A single tryptophan lies among the leucines, isoleucines and polar side chains of the binding site on this target, an exonuclease domain-containing protein from Sphingomonadales.

Target sequence: MYMIAIDFEASCLPQHGRSYPIEVGISVDGLTSRSWLIRPHVSWADWTWTEEAERLHRLSQVRLWRDGLPVERVAAELAEALGGAQVIADNLIDAYWLETLYEAAAQPCPVEIQCIGEILRESGLKSDVIFAAQTRIDALGFGRHRAGEDARWLAALLMELEKQMQARDRSLLRATRPTELLAYANT

The starting design is a 93-residue minibinder that meets the site mainly through its first and third helices.

Starting sequence: RRYTEEEIEELKEELQPVADFFFNVLKRFYFGDDDLDDDLDDRLDRFRDLFRRKLYGFYFENGELTFRDQIFLEDLFERFKNADDDDFDDFLN

Each candidate makes one change to the running best, which is initially the starting design. All structures and effects described here are computed predictions, untested by experiment.

## Candidate 1: position 21

The first change is F to T at position 21, in helix 1, where the phenylalanine nestles among the target's I116, L120, I130, Q134 and L157. Computed binding goes down sharply, and no reliable bound arrangement emerges. Threonine is probably too small and polar to fill this largely hydrophobic pocket.

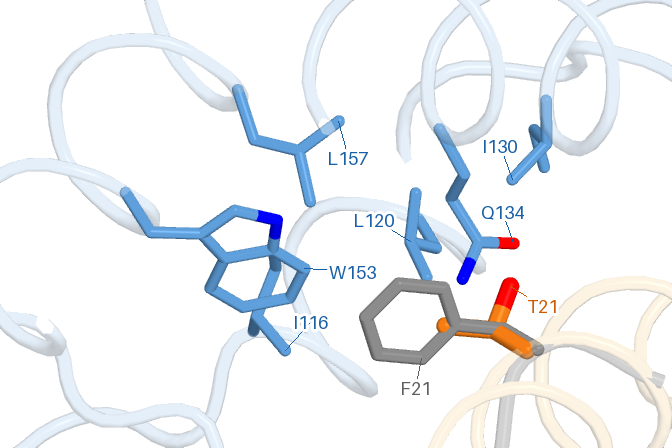
F to T at position 21, overlaid on the earlier pose, with the old side chain gray, the new one orange and target residues I116, L120, I130, Q134, W153 and L157 blue. In every panel, a dashed line is a polar contact in that particular model; the text goes by what most predictions agree on, which may be fewer bonds.

## Candidate 2: position 29

Further along helix 1, the binder's F29 rests against the target's L13, L56 and H145. Changing F to R at position 29 is predicted to diminish binding. The binder docks differently, with the arginine forming a salt bridge to the target's E118. A charge likely suits the original leucine patch poorly.

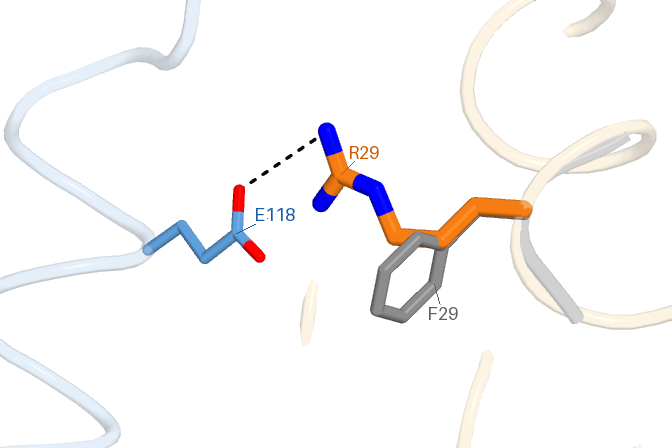
F to R at position 29 near target E118, with the old binder overlaid on the new pose.

## Candidate 3: position 14

Changing E to P at position 14 replaces a helix 1 glutamate that lies against the target's R121 in a salt bridge. Computed binding goes down. The binder shifts, bringing the proline against the target's G17. Both the lost charge pair and proline's tendency to disrupt helices may contribute.

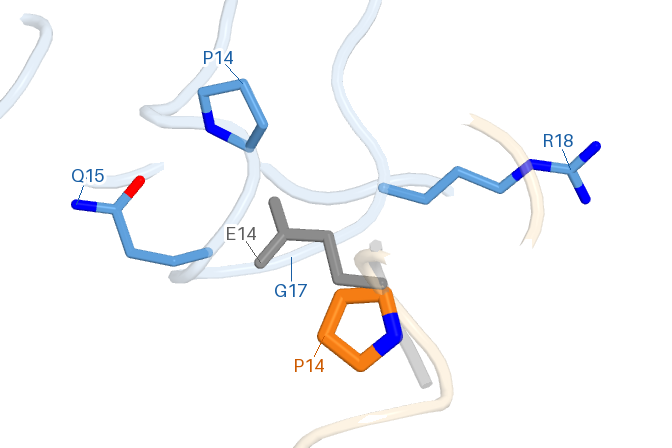
E to P at position 14 near target P14, Q15, G17 and R18, with the old binder overlaid on the new pose.

## Candidate 4: position 66

The binder's loop residue T66 only grazes the target's L92. With T to F at position 66, computed binding drops steeply, leaving no dependable pose. So faint a contact cannot explain the loss, but threonine may help shape the loop leading into helix 3.

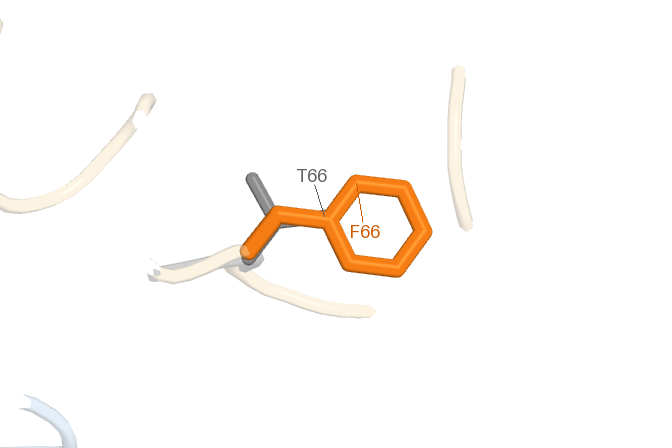
T to F at position 66, overlaid on the earlier pose.

## Candidate 5: position 14

Changing E to D at position 14 shortens the side chain paired with the target's R121 while keeping its charge. This is predicted to diminish binding. Aspartate only brushes the arginine and forms no salt bridge, suggesting that the pairing depends on reach as well as charge.

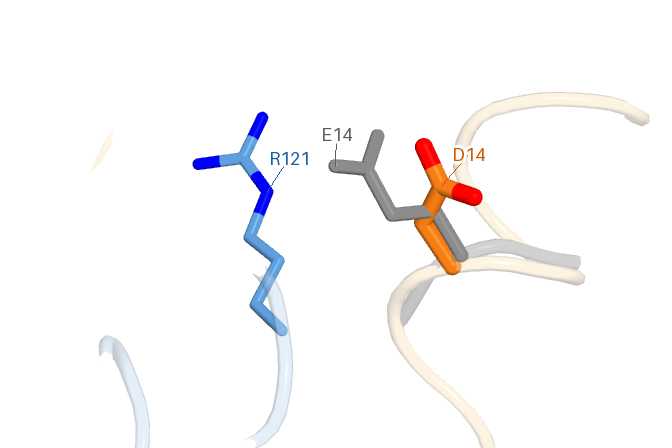
E to D at position 14, beside target R121.

## Candidate 6: position 70

In helix 3, the binder's Q70 leans on the target's L92 and hydrogen bonds to its backbone. Changing Q to G at position 70 is predicted to diminish binding greatly, and the binder's placement becomes uncertain. Glycine has no side chain to make those contacts and may also loosen the helix.

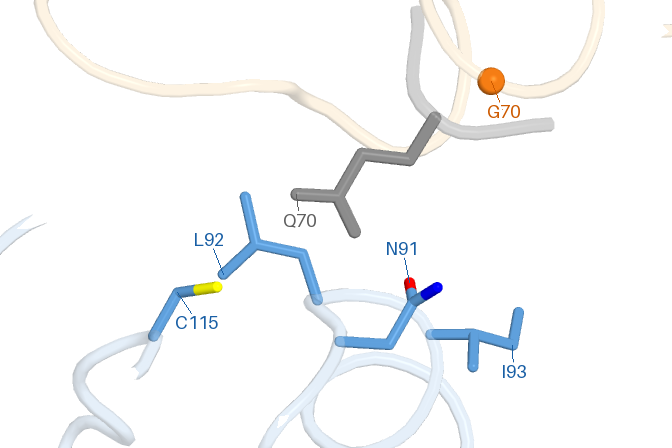
Q to G at position 70, with target N91, L92, I93 and C115.

## Candidate 7: position 78

The binder's E78, in helix 3, hydrogen bonds to the target's Q15 and H16 and lies against the histidine. With E to D at position 78, computed binding goes down. Aspartate keeps only the H16 hydrogen bond and sits near the target's E52, so shorter reach and charge repulsion are plausible causes.

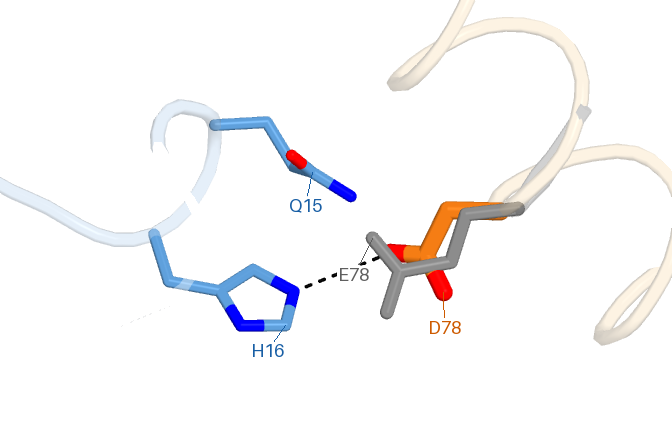
E to D at position 78, with target Q15 and H16.

## Candidate 8: position 74

Changing E to V at position 74 replaces a helix 3 glutamate that hydrogen bonds to the target's N91. This is predicted to boost binding, and the candidate becomes the running best.

Valine only skims the target's Q15 and N91, while the binder's Q70 gains a hydrogen bond to N91. Elsewhere, the binder's E14 sits less snugly on the target's R121, and its D33 is no longer near the like charge of the target's D138. Shedding a carboxylate that is costly to strip of water may be worth more than its hydrogen bond.

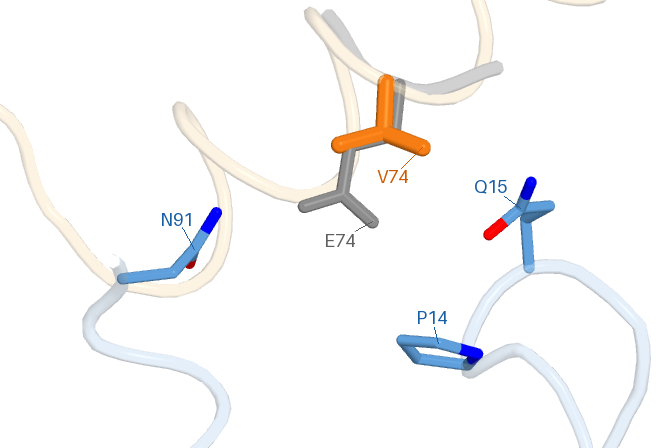
E to V at position 74, with target P14, Q15 and N91.

## Candidate 9: position 70

The binder's Q70 now touches and hydrogen bonds to both N91 and L92 of the target. Changing Q to Y at position 70 leaves computed binding about level, so glutamine stays. Tyrosine covers the target's N91, L92 and I93, and the binder's L65 reaches L92, while its D75 leaves the target's Q15. Added packing may roughly offset the lost hydrogen bonds.

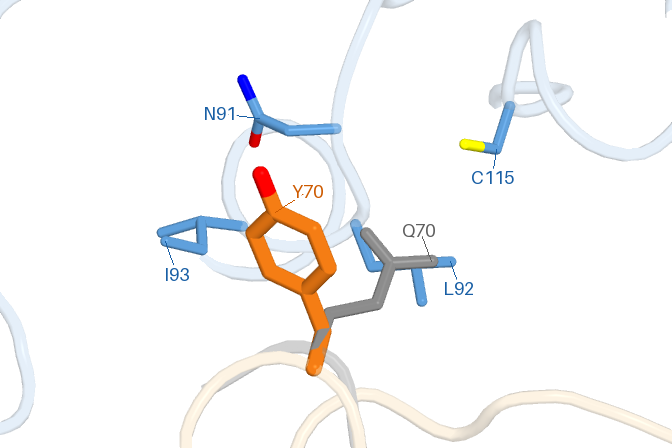
Q to Y at position 70, with target N91, L92, I93 and C115.

## Candidate 10: position 29

Changing F to Y at position 29 adds a hydroxyl to a ring that now contacts the target's L56 and H145. Computed binding goes far down, with no convincing complex. The patch may have neither room nor a hydrogen bond partner for the hydroxyl.

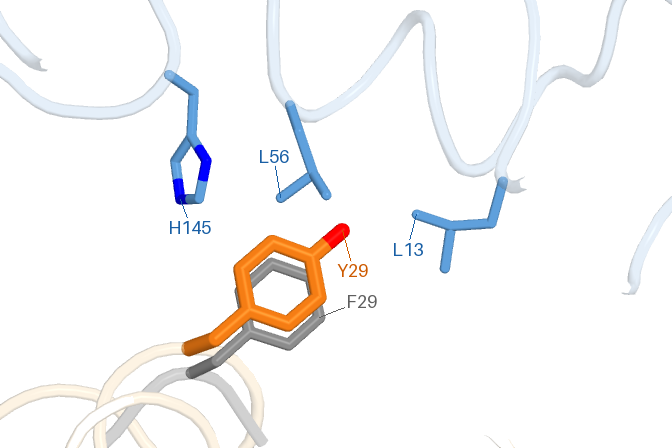
F to Y at position 29, with target L13, L56 and H145.

## Candidate 11: position 29

Changing F to S at position 29 trades the same ring, against the target's L56 and H145, for a small polar group. This is predicted to diminish binding severely, and no pose is well supported. Together with arginine and tyrosine, serine points to a need for nonpolar bulk here.

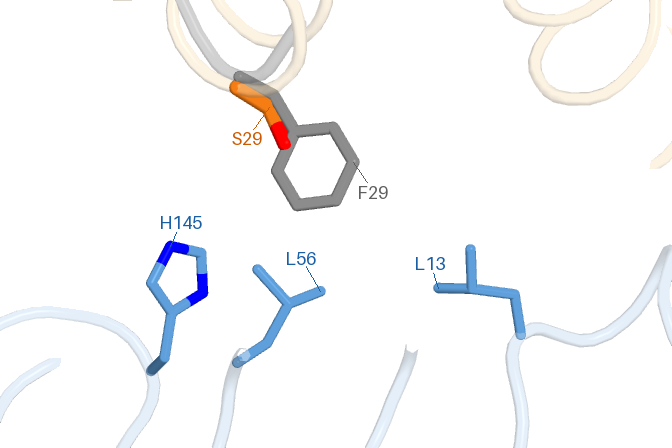
F to S at position 29, with target L13, L56 and H145.

## Candidate 12: position 11

The binder's L11, in helix 1, makes glancing contact with the target's R121. With L to W at position 11, computed binding falls sharply. The binder settles differently, with tryptophan against the target's Q15 and H16. The large ring may fit the original arrangement poorly.

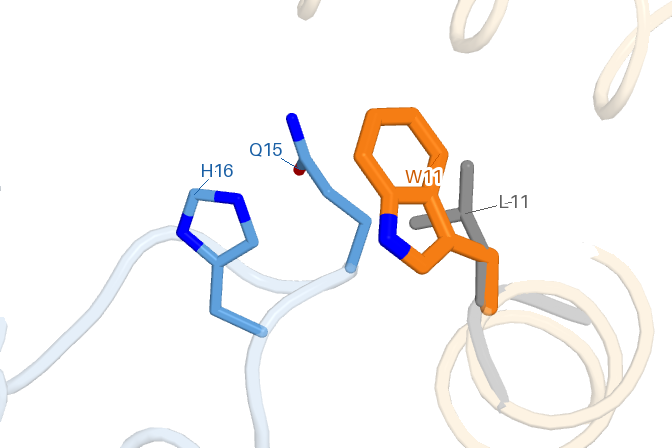
L to W at position 11 near target Q15 and H16, with the old binder overlaid on the new pose.

## Candidate 13: position 22

Changing F to E at position 22 replaces a helix 1 ring lying across the target's C115 and G117. Computed binding holds roughly steady, and the change is not kept. Glutamate just reaches the target's D90, while the binder's V18 and Q70 lose some contacts. These shifts do not explain the tolerance.

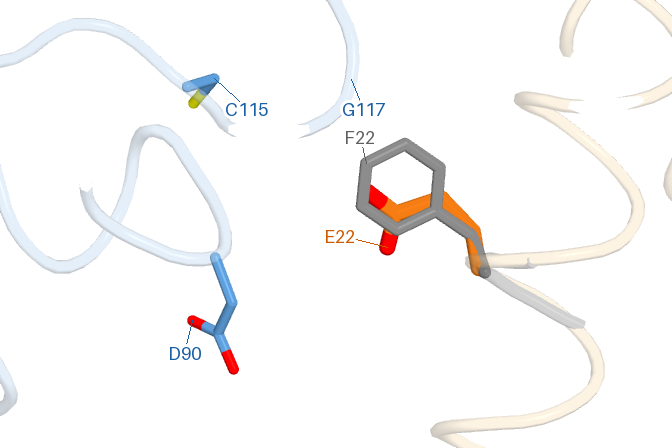
F to E at position 22, with target D90, C115 and G117.

## Candidate 14: position 66

Changing T to V at position 66 swaps a hydroxyl for a methyl in the loop residue that brushes the target's L92. Computed binding goes down steeply, and the binder finds no reliable placement. Since valine matches threonine's shape yet fares like phenylalanine, the hydroxyl probably matters, perhaps by capping helix 3.

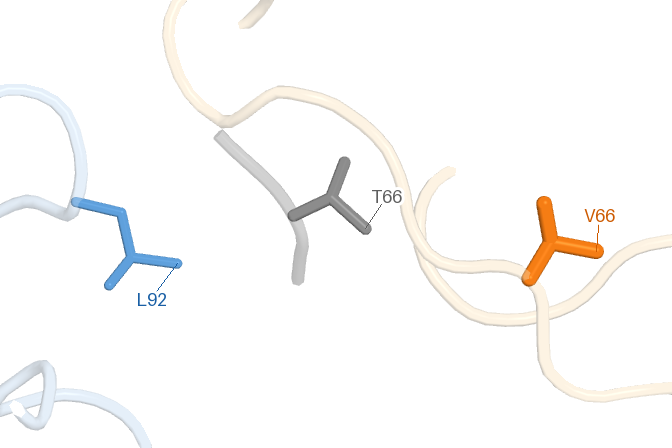
T to V at position 66 near target L92, overlaid on the earlier pose.

## Candidate 15: position 70

Changing Q to H at position 70 replaces the glutamine hydrogen bonded to the target's N91 and the backbone of its L92. Computed binding goes up, and histidine joins V74 in the running best.

The ring lies against the target's N91, L92 and I93, while the binder's F67 loses contact with I93. Tyrosine reaches the same residues without a gain, so these contacts alone do not explain the result. The smaller polar ring may simply fit more comfortably.

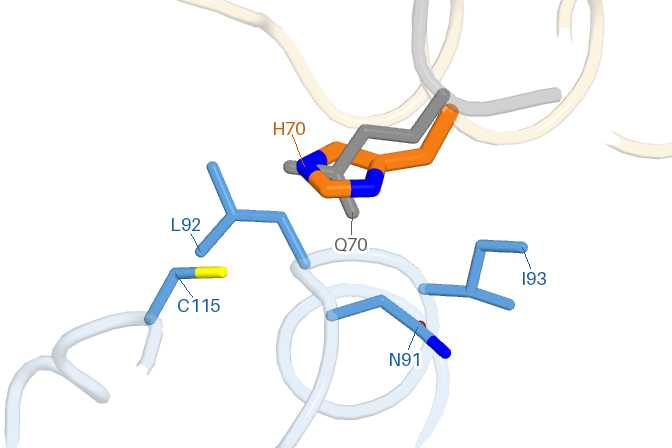
Q to H at position 70, with target N91, L92, I93 and C115.

## Candidate 16: position 25

The binder's V25, in helix 1, lightly touches the target's Q134 and W153. Changing V to L at position 25 is predicted to leave binding much the same, so valine stays. Leucine presses against the target's D90 and W153, but covering the charged aspartate may cancel the benefit of closer packing.

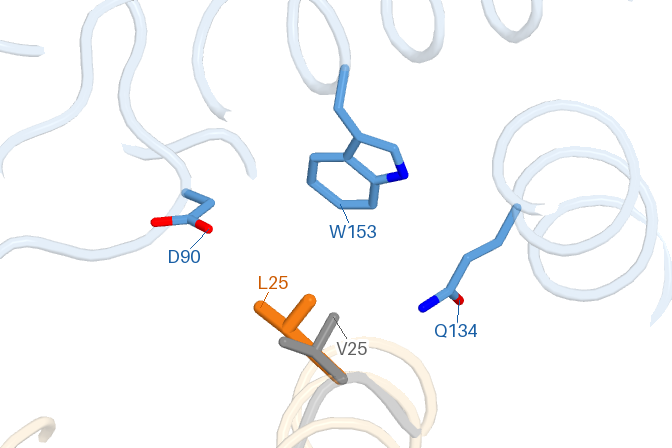
V to L at position 25, with target D90, Q134 and W153.

## Candidate 17: position 32

Changing G to D at position 32 puts a charge on a loop residue with no lasting target contact. Computed binding is essentially unchanged, and glycine is retained. Aspartate grazes the target's R144, to which the binder's R28 gains a backbone hydrogen bond. These contacts may be too exposed to water to add much.

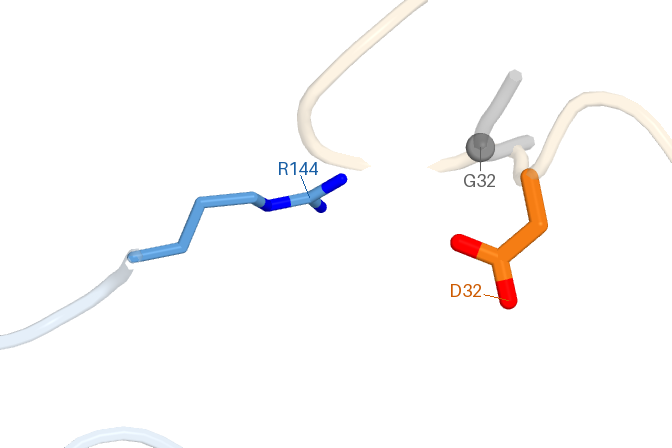
G to D at position 32, beside target R144.

## Candidate 18: position 22

Changing F to L at position 22 substitutes a branched side chain for the ring on the target's C115 and G117. This is predicted to diminish binding, so phenylalanine stays. Leucine makes no consistent target contact, and the binder's V18 loses the target's L120. Glutamate gives up similar packing without penalty, perhaps because it better suits the polar surroundings.

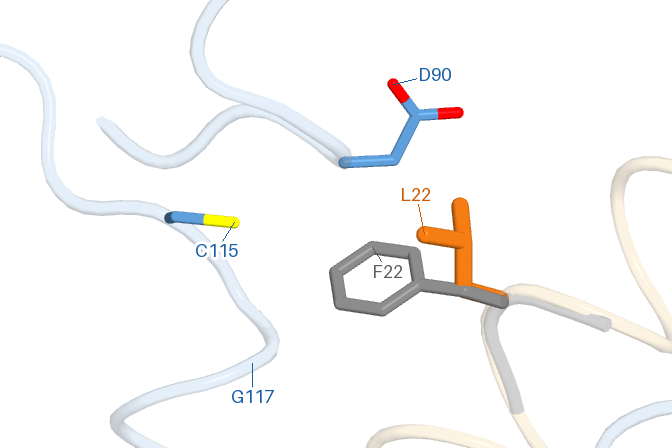
F to L at position 22, with target D90, C115 and G117.

## The resulting design

The overall best is candidate 15, which combines E to V at position 74 with Q to H at position 70. Its computed binding is far better than that of the starting design, and its interface is predicted with confidence.

Final sequence: RRYTEEEIEELKEELQPVADFFFNVLKRFYFGDDDLDDDLDDRLDRFRDLFRRKLYGFYFENGELTFRDHIFLVDLFERFKNADDDDFDDFLN

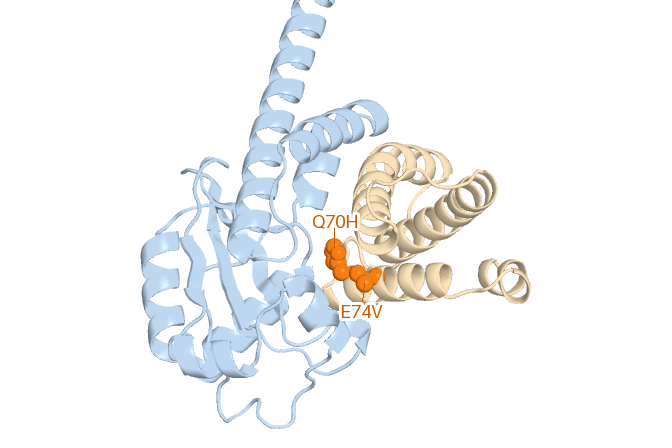
The final complex, with the target pale blue, the binder pale orange and the changed side chains, V74 and H70, as orange spheres.

On helix 1, the predictions favor phenylalanine at position 21, in the target's hydrophobic pocket, and at position 29, against its L56 and H145. They favor the reach of glutamate at positions 14 and 78, facing the target's R121 and its Q15 and H16 respectively. Near the target's N91, they prefer a compact polar ring at position 70 and uncharged valine at position 74, with threonine kept at position 66 in the preceding loop.

Binder positions 22, 25 and 32 allow some variation, although leucine at 22 is disfavored. The predictions argue against polar replacements at 21 or 29, shorter acids at 14 or 78, proline at 14, glycine at 70, tryptophan at 11 and loss of the hydroxyl at 66.